The binder covered a largely greasy surface on a DUF4440 domain-containing protein from Ktedonobacteraceae: one side of a helix, the edge of a neighbouring strand and several surrounding loops. It was a 92-residue minibinder that met this patch with its sheet and the loops near both termini. All structures and binding changes here came from computation, and none was observed experimentally.

Target sequence: MAQFQSDSNEAKDIEDIQSLLKQLIGYWNNGDGQGYGTCFTEDADYVDVMGTHSKGAIAIAKLHQFLFTGPLKGSQLEGYREPRLEFLSPTVALLISGGASRLDGQEVASDDRQSINTTVFVKNNGQWLIRAFQNNRVTPFPGKPAGRPM

Starting binder: MSYFDDPIRVNMKDDDGNEYEVLAVVFYDDDESEYIVKVFLQNKKTGKWYFYKEIVLKAEDFPDNPTKEDVIDLIKKNWDEVIDNPKVLDVL

Backbone model:
Amino acid sequence: MAQFQSDSNEAKDIEDIQSLLKQLIGYWNNGDGQGYGTCFTEDADYVDVMGTHSKGAIAIAKLHQFLFTGPLKGSQLEGYREPRLEFLSPTVALLISGGASRLDGQEVASDDRQSINTTVFVKNNGQWLIRAFQNNRVTPFPGKPAGRPM
Amino acid sequence: MSYFDDPIRVNMKDDDGNEYEVLAVVFYDDDESEYIVKVFLQNKKTGKWYFYKEIVLKAEDFPDNPTKEDVIDLIKKNWDEVIDNPKVLDVL
Repeated sequence: MAQFQSDSNEAKDIEDIQSLLKQLIGYWNNGDGQGYGTCFTEDADYVDVMGTHSKGAIAIAKLHQFLFTGPLKGSQLEGYREPRLEFLSPTVALLISGGASRLDGQEVASDDRQSINTTVFVKNNGQWLIRAFQNNRVTPFPGKPAGRPM
Repeated sequence: MSYFDDPIRVNMKDDDGNEYEVLAVVFYDDDESEYIVKVFLQNKKTGKWYFYKEIVLKAEDFPDNPTKEDVIDLIKKNWDEVIDNPKVLDVL
């Protein structure tokens, strides 16, 4: 048989991951924490910029629903910067990307909200979901102590 | 699992007299058999948000689940180191 394997080709997997990321951004920008959590596997690991760990899609959803009704109300994700997507296997992908959240009332995210993040995706039953996410806030080079030159 | 549908709220003051609404979001970790209480603050005058701390409760110590009052009492007990150096969440 000389037929191509259409369901396993990398171009389709890239498109599906891009669609998942678009859904993720949409849920954030709409303040939908329950929807946000659906982008993650049941057992996903989520580490936020404060260094706290949330285990599982349900906890991720609950935390973000709270954040979207309070601290992050009206905030917007400003897309992905310089994304680097790599397939570690046919069913595991790794993304390194820059990003930022813009707080309500701002036209652009401030410099101190720039982030770089690591995302691990897994494919189960033909569906890509996020298995692990860690967000790291870009920090300036540490300042010098008072009266000491750098 | 959602343990509490809404955050648990209590009003507190720091040593300088600043008033905060304290919000505790309670999660249950099946793997560790623990309740995880993530504690946030909103300064009532400025509206600024802070992440304060995370409090871990062993499920064996709360066989009928922690009550709202249990969580409030924990917040009050943990308050005395509390605001000297909070993590500023204007960066959340």

In this first lead, the binder's L23, V25, F27, F40 and W49 lay along the target helix, around its K62, L63 and F66. Binder K38 and F51 met the target strand at T52. Mutations below always refer to the binder.

## Mutant 1: V25F+I83M

Here was the deal with V25F+I83M: it was predicted to bind worse. V25, on the second strand, had nestled against the target's K62 and F66, while I83, in a helix, had no lasting contact. The mutant could not be placed reliably, perhaps because phenylalanine crowded a space suited to valine.

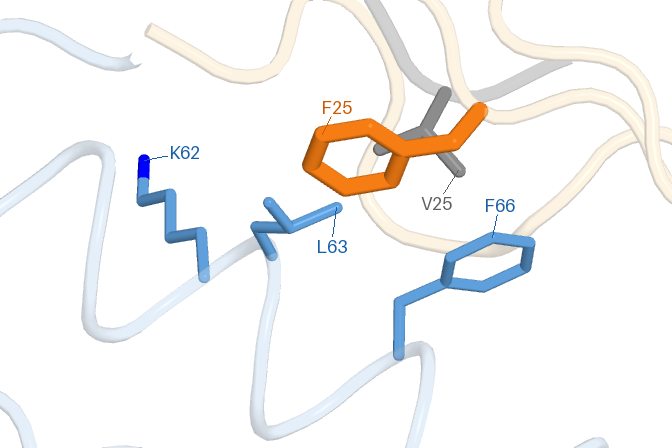
V25F beside the target's K62, L63 and F66, with the old side chain gray, the new one orange and target residues blue. Dashes in these pictures mark polar contacts in a single prediction; the text counts only contacts that most of the models share.

## Mutant 2: V25F+V91D

The predicted binding verdict on V25F+V91D: worsened. V91, in the C-terminal loop, had hydrogen bonded through its backbone to the target's R113 and R137. Again no dependable complex emerged. V25F was common to both mutants, making it the suspect, though it was never tried alone.

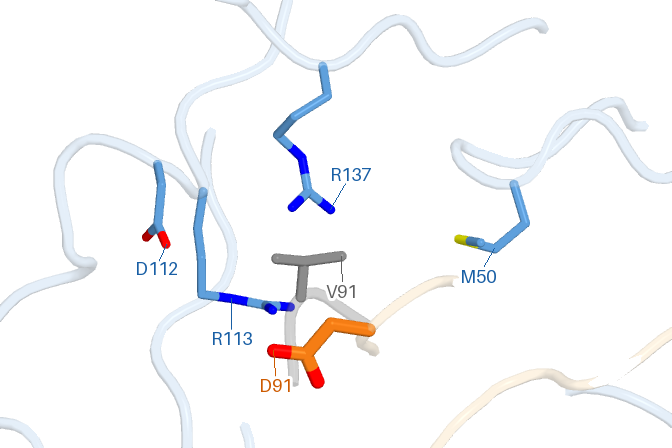
V91D laid onto the earlier pose, near the target's M50, D112, R113 and R137.

## Mutant 3: L23F+V91D

As for L23F+V91D, the binder ended up with far better predicted binding. On the second strand, F23 leaned on the target's F66 as leucine had, possibly adding a useful ring-to-ring contact. D91 gave up valine's backbone hydrogen bonds and found no regular partner, so its contacts did not explain the gain. The binder also shifted, bringing its K38 against the target's T52. Neither mutation could be credited separately, and both were carried forward as the current lead.

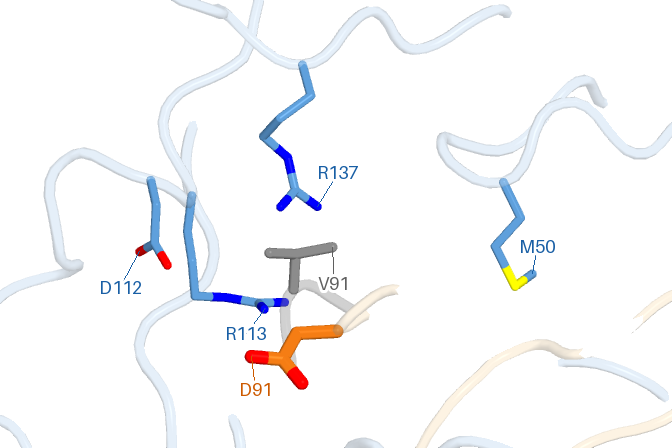
V91D with the target's M50, D112, R113 and R137.

## Mutant 4: V25F+L89M

On the matter of V25F+L89M, predicted binding suffered badly. M89, in the C-terminal loop, reached the target's M50, whereas the lead's L89 had no stable contact. F25 kept the target's F66 but traded K62 for L63. As the binder moved, its P7 left target F66, and its V26 backbone and F27 both let go of target K62. The larger ring may have pried the sheet out of position.

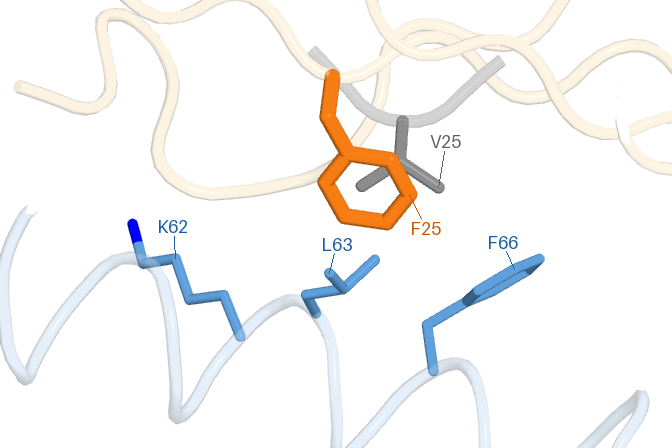
V25F among the target's K62, L63 and F66.

## Mutant 5: V25D+F51R

The binder was altered by V25D+F51R, and its modelled grip loosened greatly. On the fourth strand, F51 had rested on the target's M50 and T52. R51 kept M50, hydrogen bonded to T52 and formed a salt bridge with target D48. D25, however, retained only target F66, setting a charge against a hydrophobic ring. The binder slid, gaining contacts at the target's T69 and G70 but losing both its backbone hydrogen bonds to target K62. The salt bridge apparently could not make up for that.

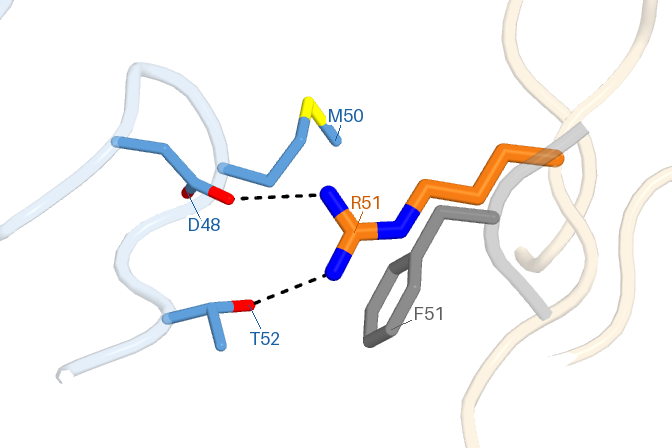
F51R with the target's D48, M50 and T52.

## Mutant 6: K38I+W49Q+L92Q

The deal with K38I+W49Q+L92Q was much worse predicted binding, with no trustworthy arrangement. K38, on the third strand, had hydrogen bonded to the target's T52, S54 and H53 backbone, which an isoleucine side chain cannot do. W49 had covered the target's F66, G70 and P71, and the terminal L92 had touched its M50 and P71. Glutamine probably suited those greasy spots poorly, but the three effects were inseparable.

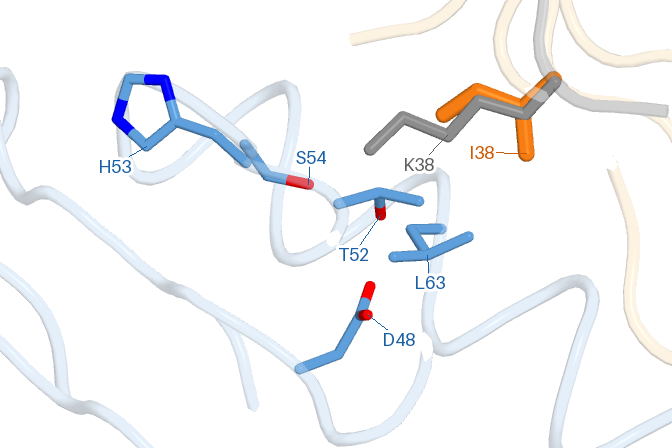
K38I laid onto the earlier pose, near the target's T52, H53 and S54.

## Mutant 7: K38S+F40I+F51L

Binding verdict for K38S+F40I+F51L, as computed: sharply worsened. F40, on the third strand, had sat in the middle of the patch, touching the target's M50, L63, F66 and L67. The mutant had no convincing docked position. Serine likely lacked lysine's reach, while isoleucine and leucine offered less surface than the rings they replaced.

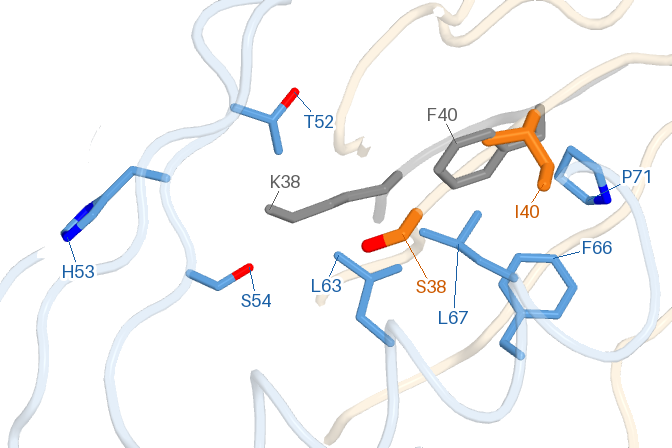
F40I and K38S with the target's T52, H53, S54, L63, F66 and L67.

## Mutant 8: F23H+F40R+E54Q

As for F23H+F40R+E54Q, the binder was expected to bind far worse, and its placement was uncertain. E54, on the fourth strand, had only grazed the target's T52. The likelier trouble was an arginine charge in F40's hydrophobic pocket, along with a more polar ring facing target F66.

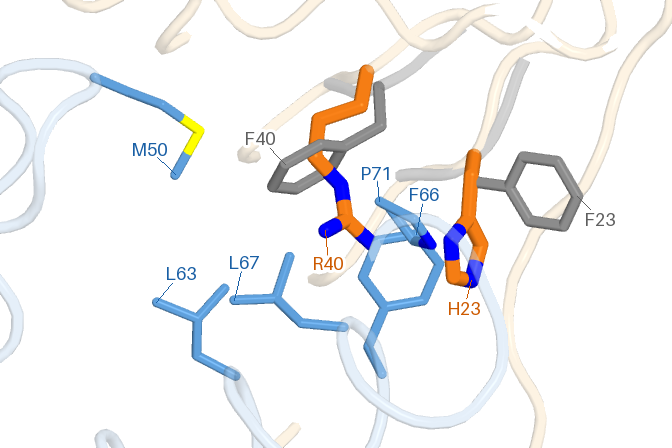
F40R and F23H laid onto the earlier pose, near the target's M50, L63, F66 and L67.

## Mutant 9: F40D+W49Y+E54R

When it came to F40D+W49Y+E54R, predicted binding suffered heavily. No reliable complex was left to inspect. Tyrosine kept a ring at binder position 49, and position 54 was peripheral, so suspicion fell on the short, charged aspartate facing F40's nonpolar partners.

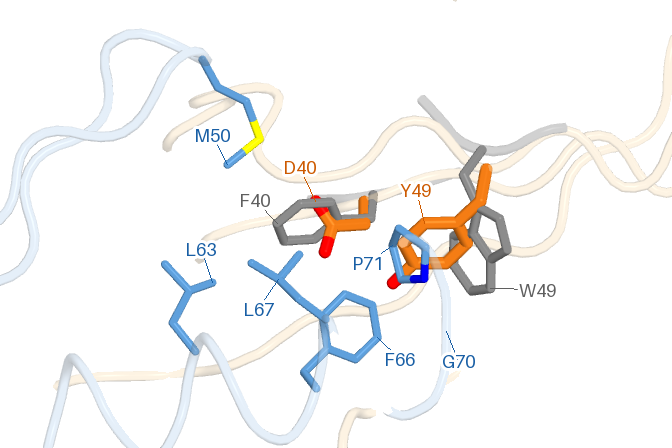
W49Y and F40D laid onto the earlier pose, near the target's L63, F66, L67 and P71.

## Mutant 10: F23L+F27Q

F23L+F27Q altered the binder, and its predicted grip loosened. L23 still touched the target's F66. F27, on the second strand, had spanned the target's A59, K62 and L63. In a shifted pose, Q27 kept only A59 of those, while hydrogen bonding to its backbone and to target S54. Polar bonds may have been a poor trade for helix coverage, though undoing L23F could also have contributed.

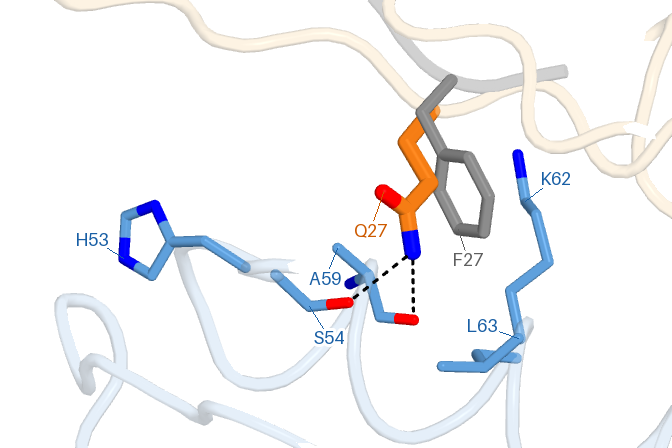
F27Q with the target's S54, A59, K62 and L63.

## Mutant 11: F40L+E54H

Here was the deal with F40L+E54H: it bound far worse in the prediction and settled nowhere convincingly. Since E54 hardly met the target, this was the most telling look at F40, though not an isolated one. Leucine kept the greasiness but perhaps could not bridge the target's M50 and helix as a flat ring did.

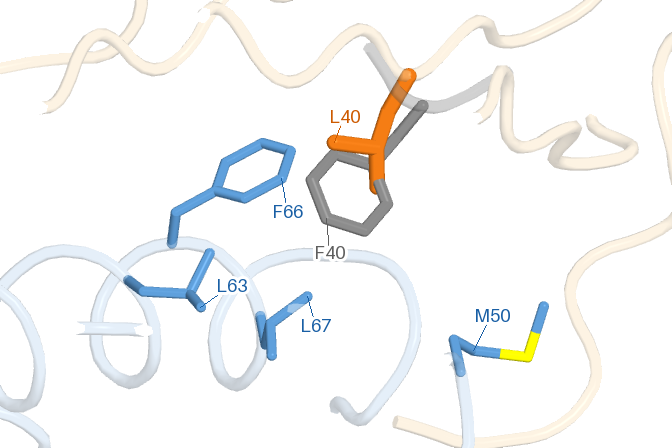
F40L among the target's M50, L63, F66 and L67.

## Mutant 12: F23Y+F27L+F40I

The computed verdict on F23Y+F27L+F40I: binding greatly worsened. All three phenylalanines had lain on the target helix; one gained a hydroxyl and two became smaller. The resulting complex was unreliable, as with every earlier F40 replacement, so little could be concluded about the other two mutations.

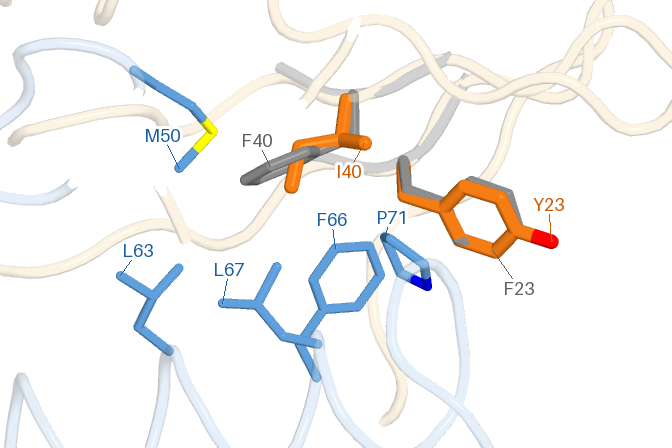
F40I and F23Y laid onto the earlier pose, near the target's M50, L63, F66 and L67.

## Mutant 13: P7D+E54L+L92F

As for P7D+E54L+L92F, the binder ended up with weaker predicted binding. F92 spread over the target's D48, M50, L67 and L72, and its backbone hydrogen bond moved from target R113 to R137. But D7, in the N-terminal loop, lost proline's contact with target F66, and L54 found no partner. The binder shifted, and its F27 and K38 stopped packing against the target's L63 and T52, respectively. Extra contact at the tail seemingly did not offset these losses.

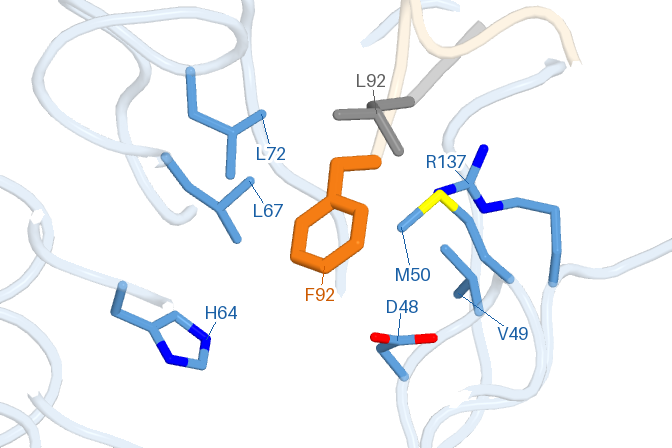
L92F with the target's D48, M50, L67, L72 and R137.

## Mutant 14: F27L+K38A

On the matter of F27L+K38A, modelled binding suffered. L27 held the target's A59 and K62 but no longer reached L63, and alanine erased K38's hydrogen bonds to the target strand. The binder repositioned, picking up peripheral contacts while its F40 lost the target's M50. Both replacements were plausibly too short for the job.

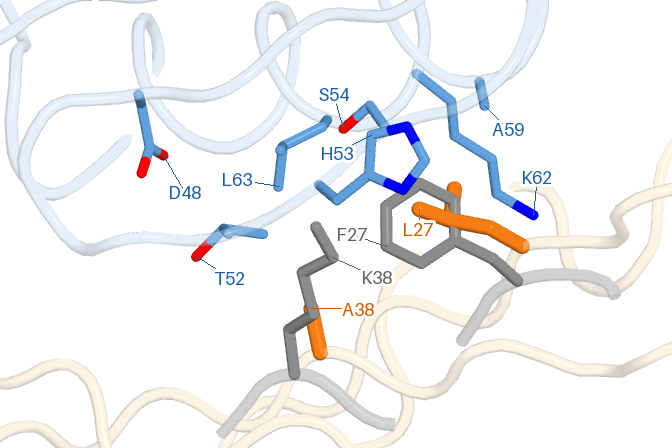
F27L and K38A with the target's T52, H53, S54, A59, K62 and L63.

## Mutant 15: K53G+V88D+L89M

The binder was altered by K53G+V88D+L89M, and its predicted grip tightened. None of the old residues had held a consistent contact, and G53, on the fourth strand, still had none. In the C-terminal loop, flexible M89 settled on the target's P71, while D88 just brushed target R148, perhaps helped by their opposite charges. Binder E54 now packed against target T52 in place of K38, and binder L92 left target P71 but gained a backbone hydrogen bond to R137.

L89M had also appeared in the much poorer mutant 4, so it guaranteed nothing by itself. All three mutations were carried into the current lead.

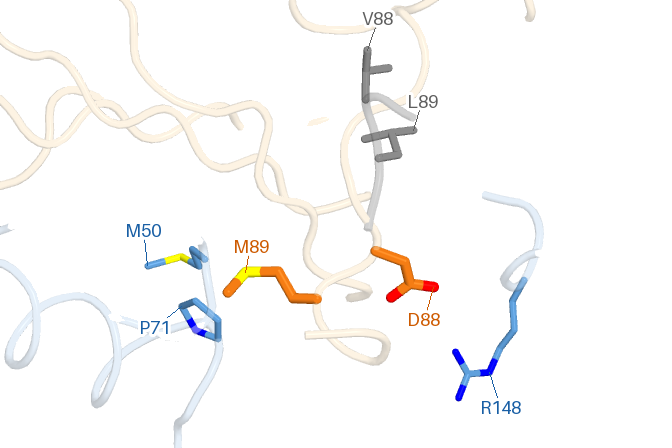
L89M and V88D near the target's M50, P71 and R148, with the old binder laid onto the new pose.

## Mutant 16: Y3H+F23I

The deal with Y3H+F23I was that predicted binding stayed about the same. Near the N-terminus, Y3 had skimmed the target's K62, and H3 made a backbone hydrogen bond to it. I23 touched target F66 as phenylalanine had. A ring was apparently not essential there, unless the two mutations offset each other. The current lead was kept.

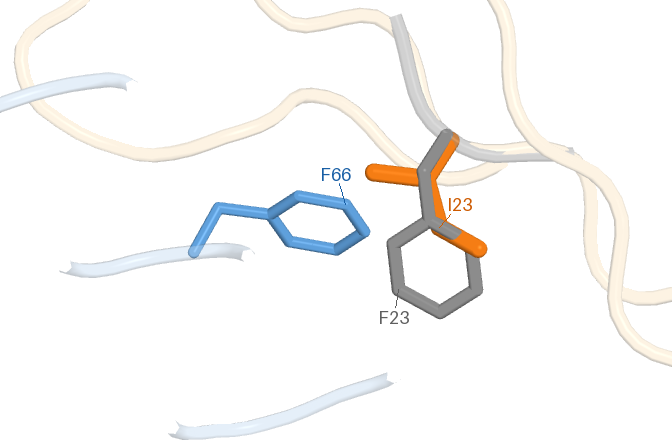
F23I against the target's F66.

## Mutant 17: F40L+Y50E+D88V

Predicted binding verdict for F40L+Y50E+D88V: much worsened, with no credible pose. Y50, on the fourth strand, had rested on the target's M150, a poor partner for glutamate, and valine removed the charge near target R148. Either might have hurt, but the loss of F40's ring again seemed the likeliest cause.

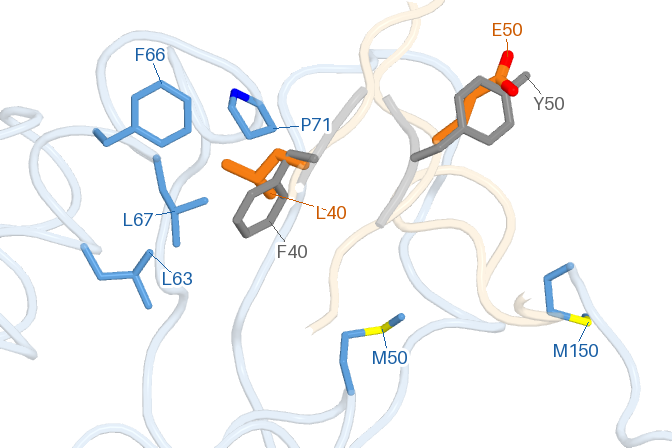
F40L and Y50E with the target's M50, L63, F66, L67 and M150.

## What the predictions favored

The best design was mutant 15, carrying L23F+K53G+V88D+L89M+V91D. Its interface was modelled with confidence, and it was predicted to bind far better than the start.

Final binder: MSYFDDPIRVNMKDDDGNEYEVFAVVFYDDDESEYIVKVFLQNKKTGKWYFYGEIVLKAEDFPDNPTKEDVIDLIKKNWDEVIDNPKDMDDL

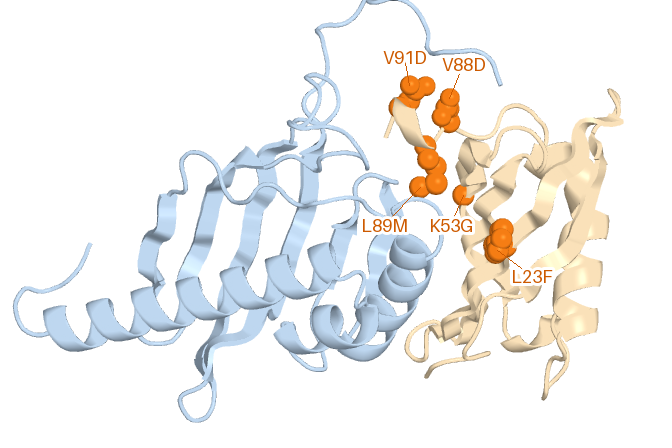
The whole final complex, with the target pale blue, the binder pale orange and side chains that differ from the start as orange spheres.

The predictions favored broad hydrophobic coverage of the target's M50, L63, F66 and L67, centred on phenylalanine at binder position 40. Every mutant that replaced it fared far worse, although each carried other mutations too. Around it, they favored a compact valine at 25, phenylalanine at 27 reaching target L63, and a hydrophobic residue at 23, not necessarily aromatic. The aromatics W49 and F51 covered the flanks, on more limited evidence.

The favored polar anchors were the binder's long K38, bonding to the target strand, and its F4 and V26 backbones, bonding to target K62. The C-terminal loop had more latitude, accepting aspartates at 88 and 91, with M89 and L92 on the target's P71 and M50.

The things to avoid, by these predictions, were charge or a smaller side chain at 40, bulk or charge at 25, shorter or polar replacements at 27, loss of the lysine at 38, and new edge contacts that came at the expense of the hold on the target helix.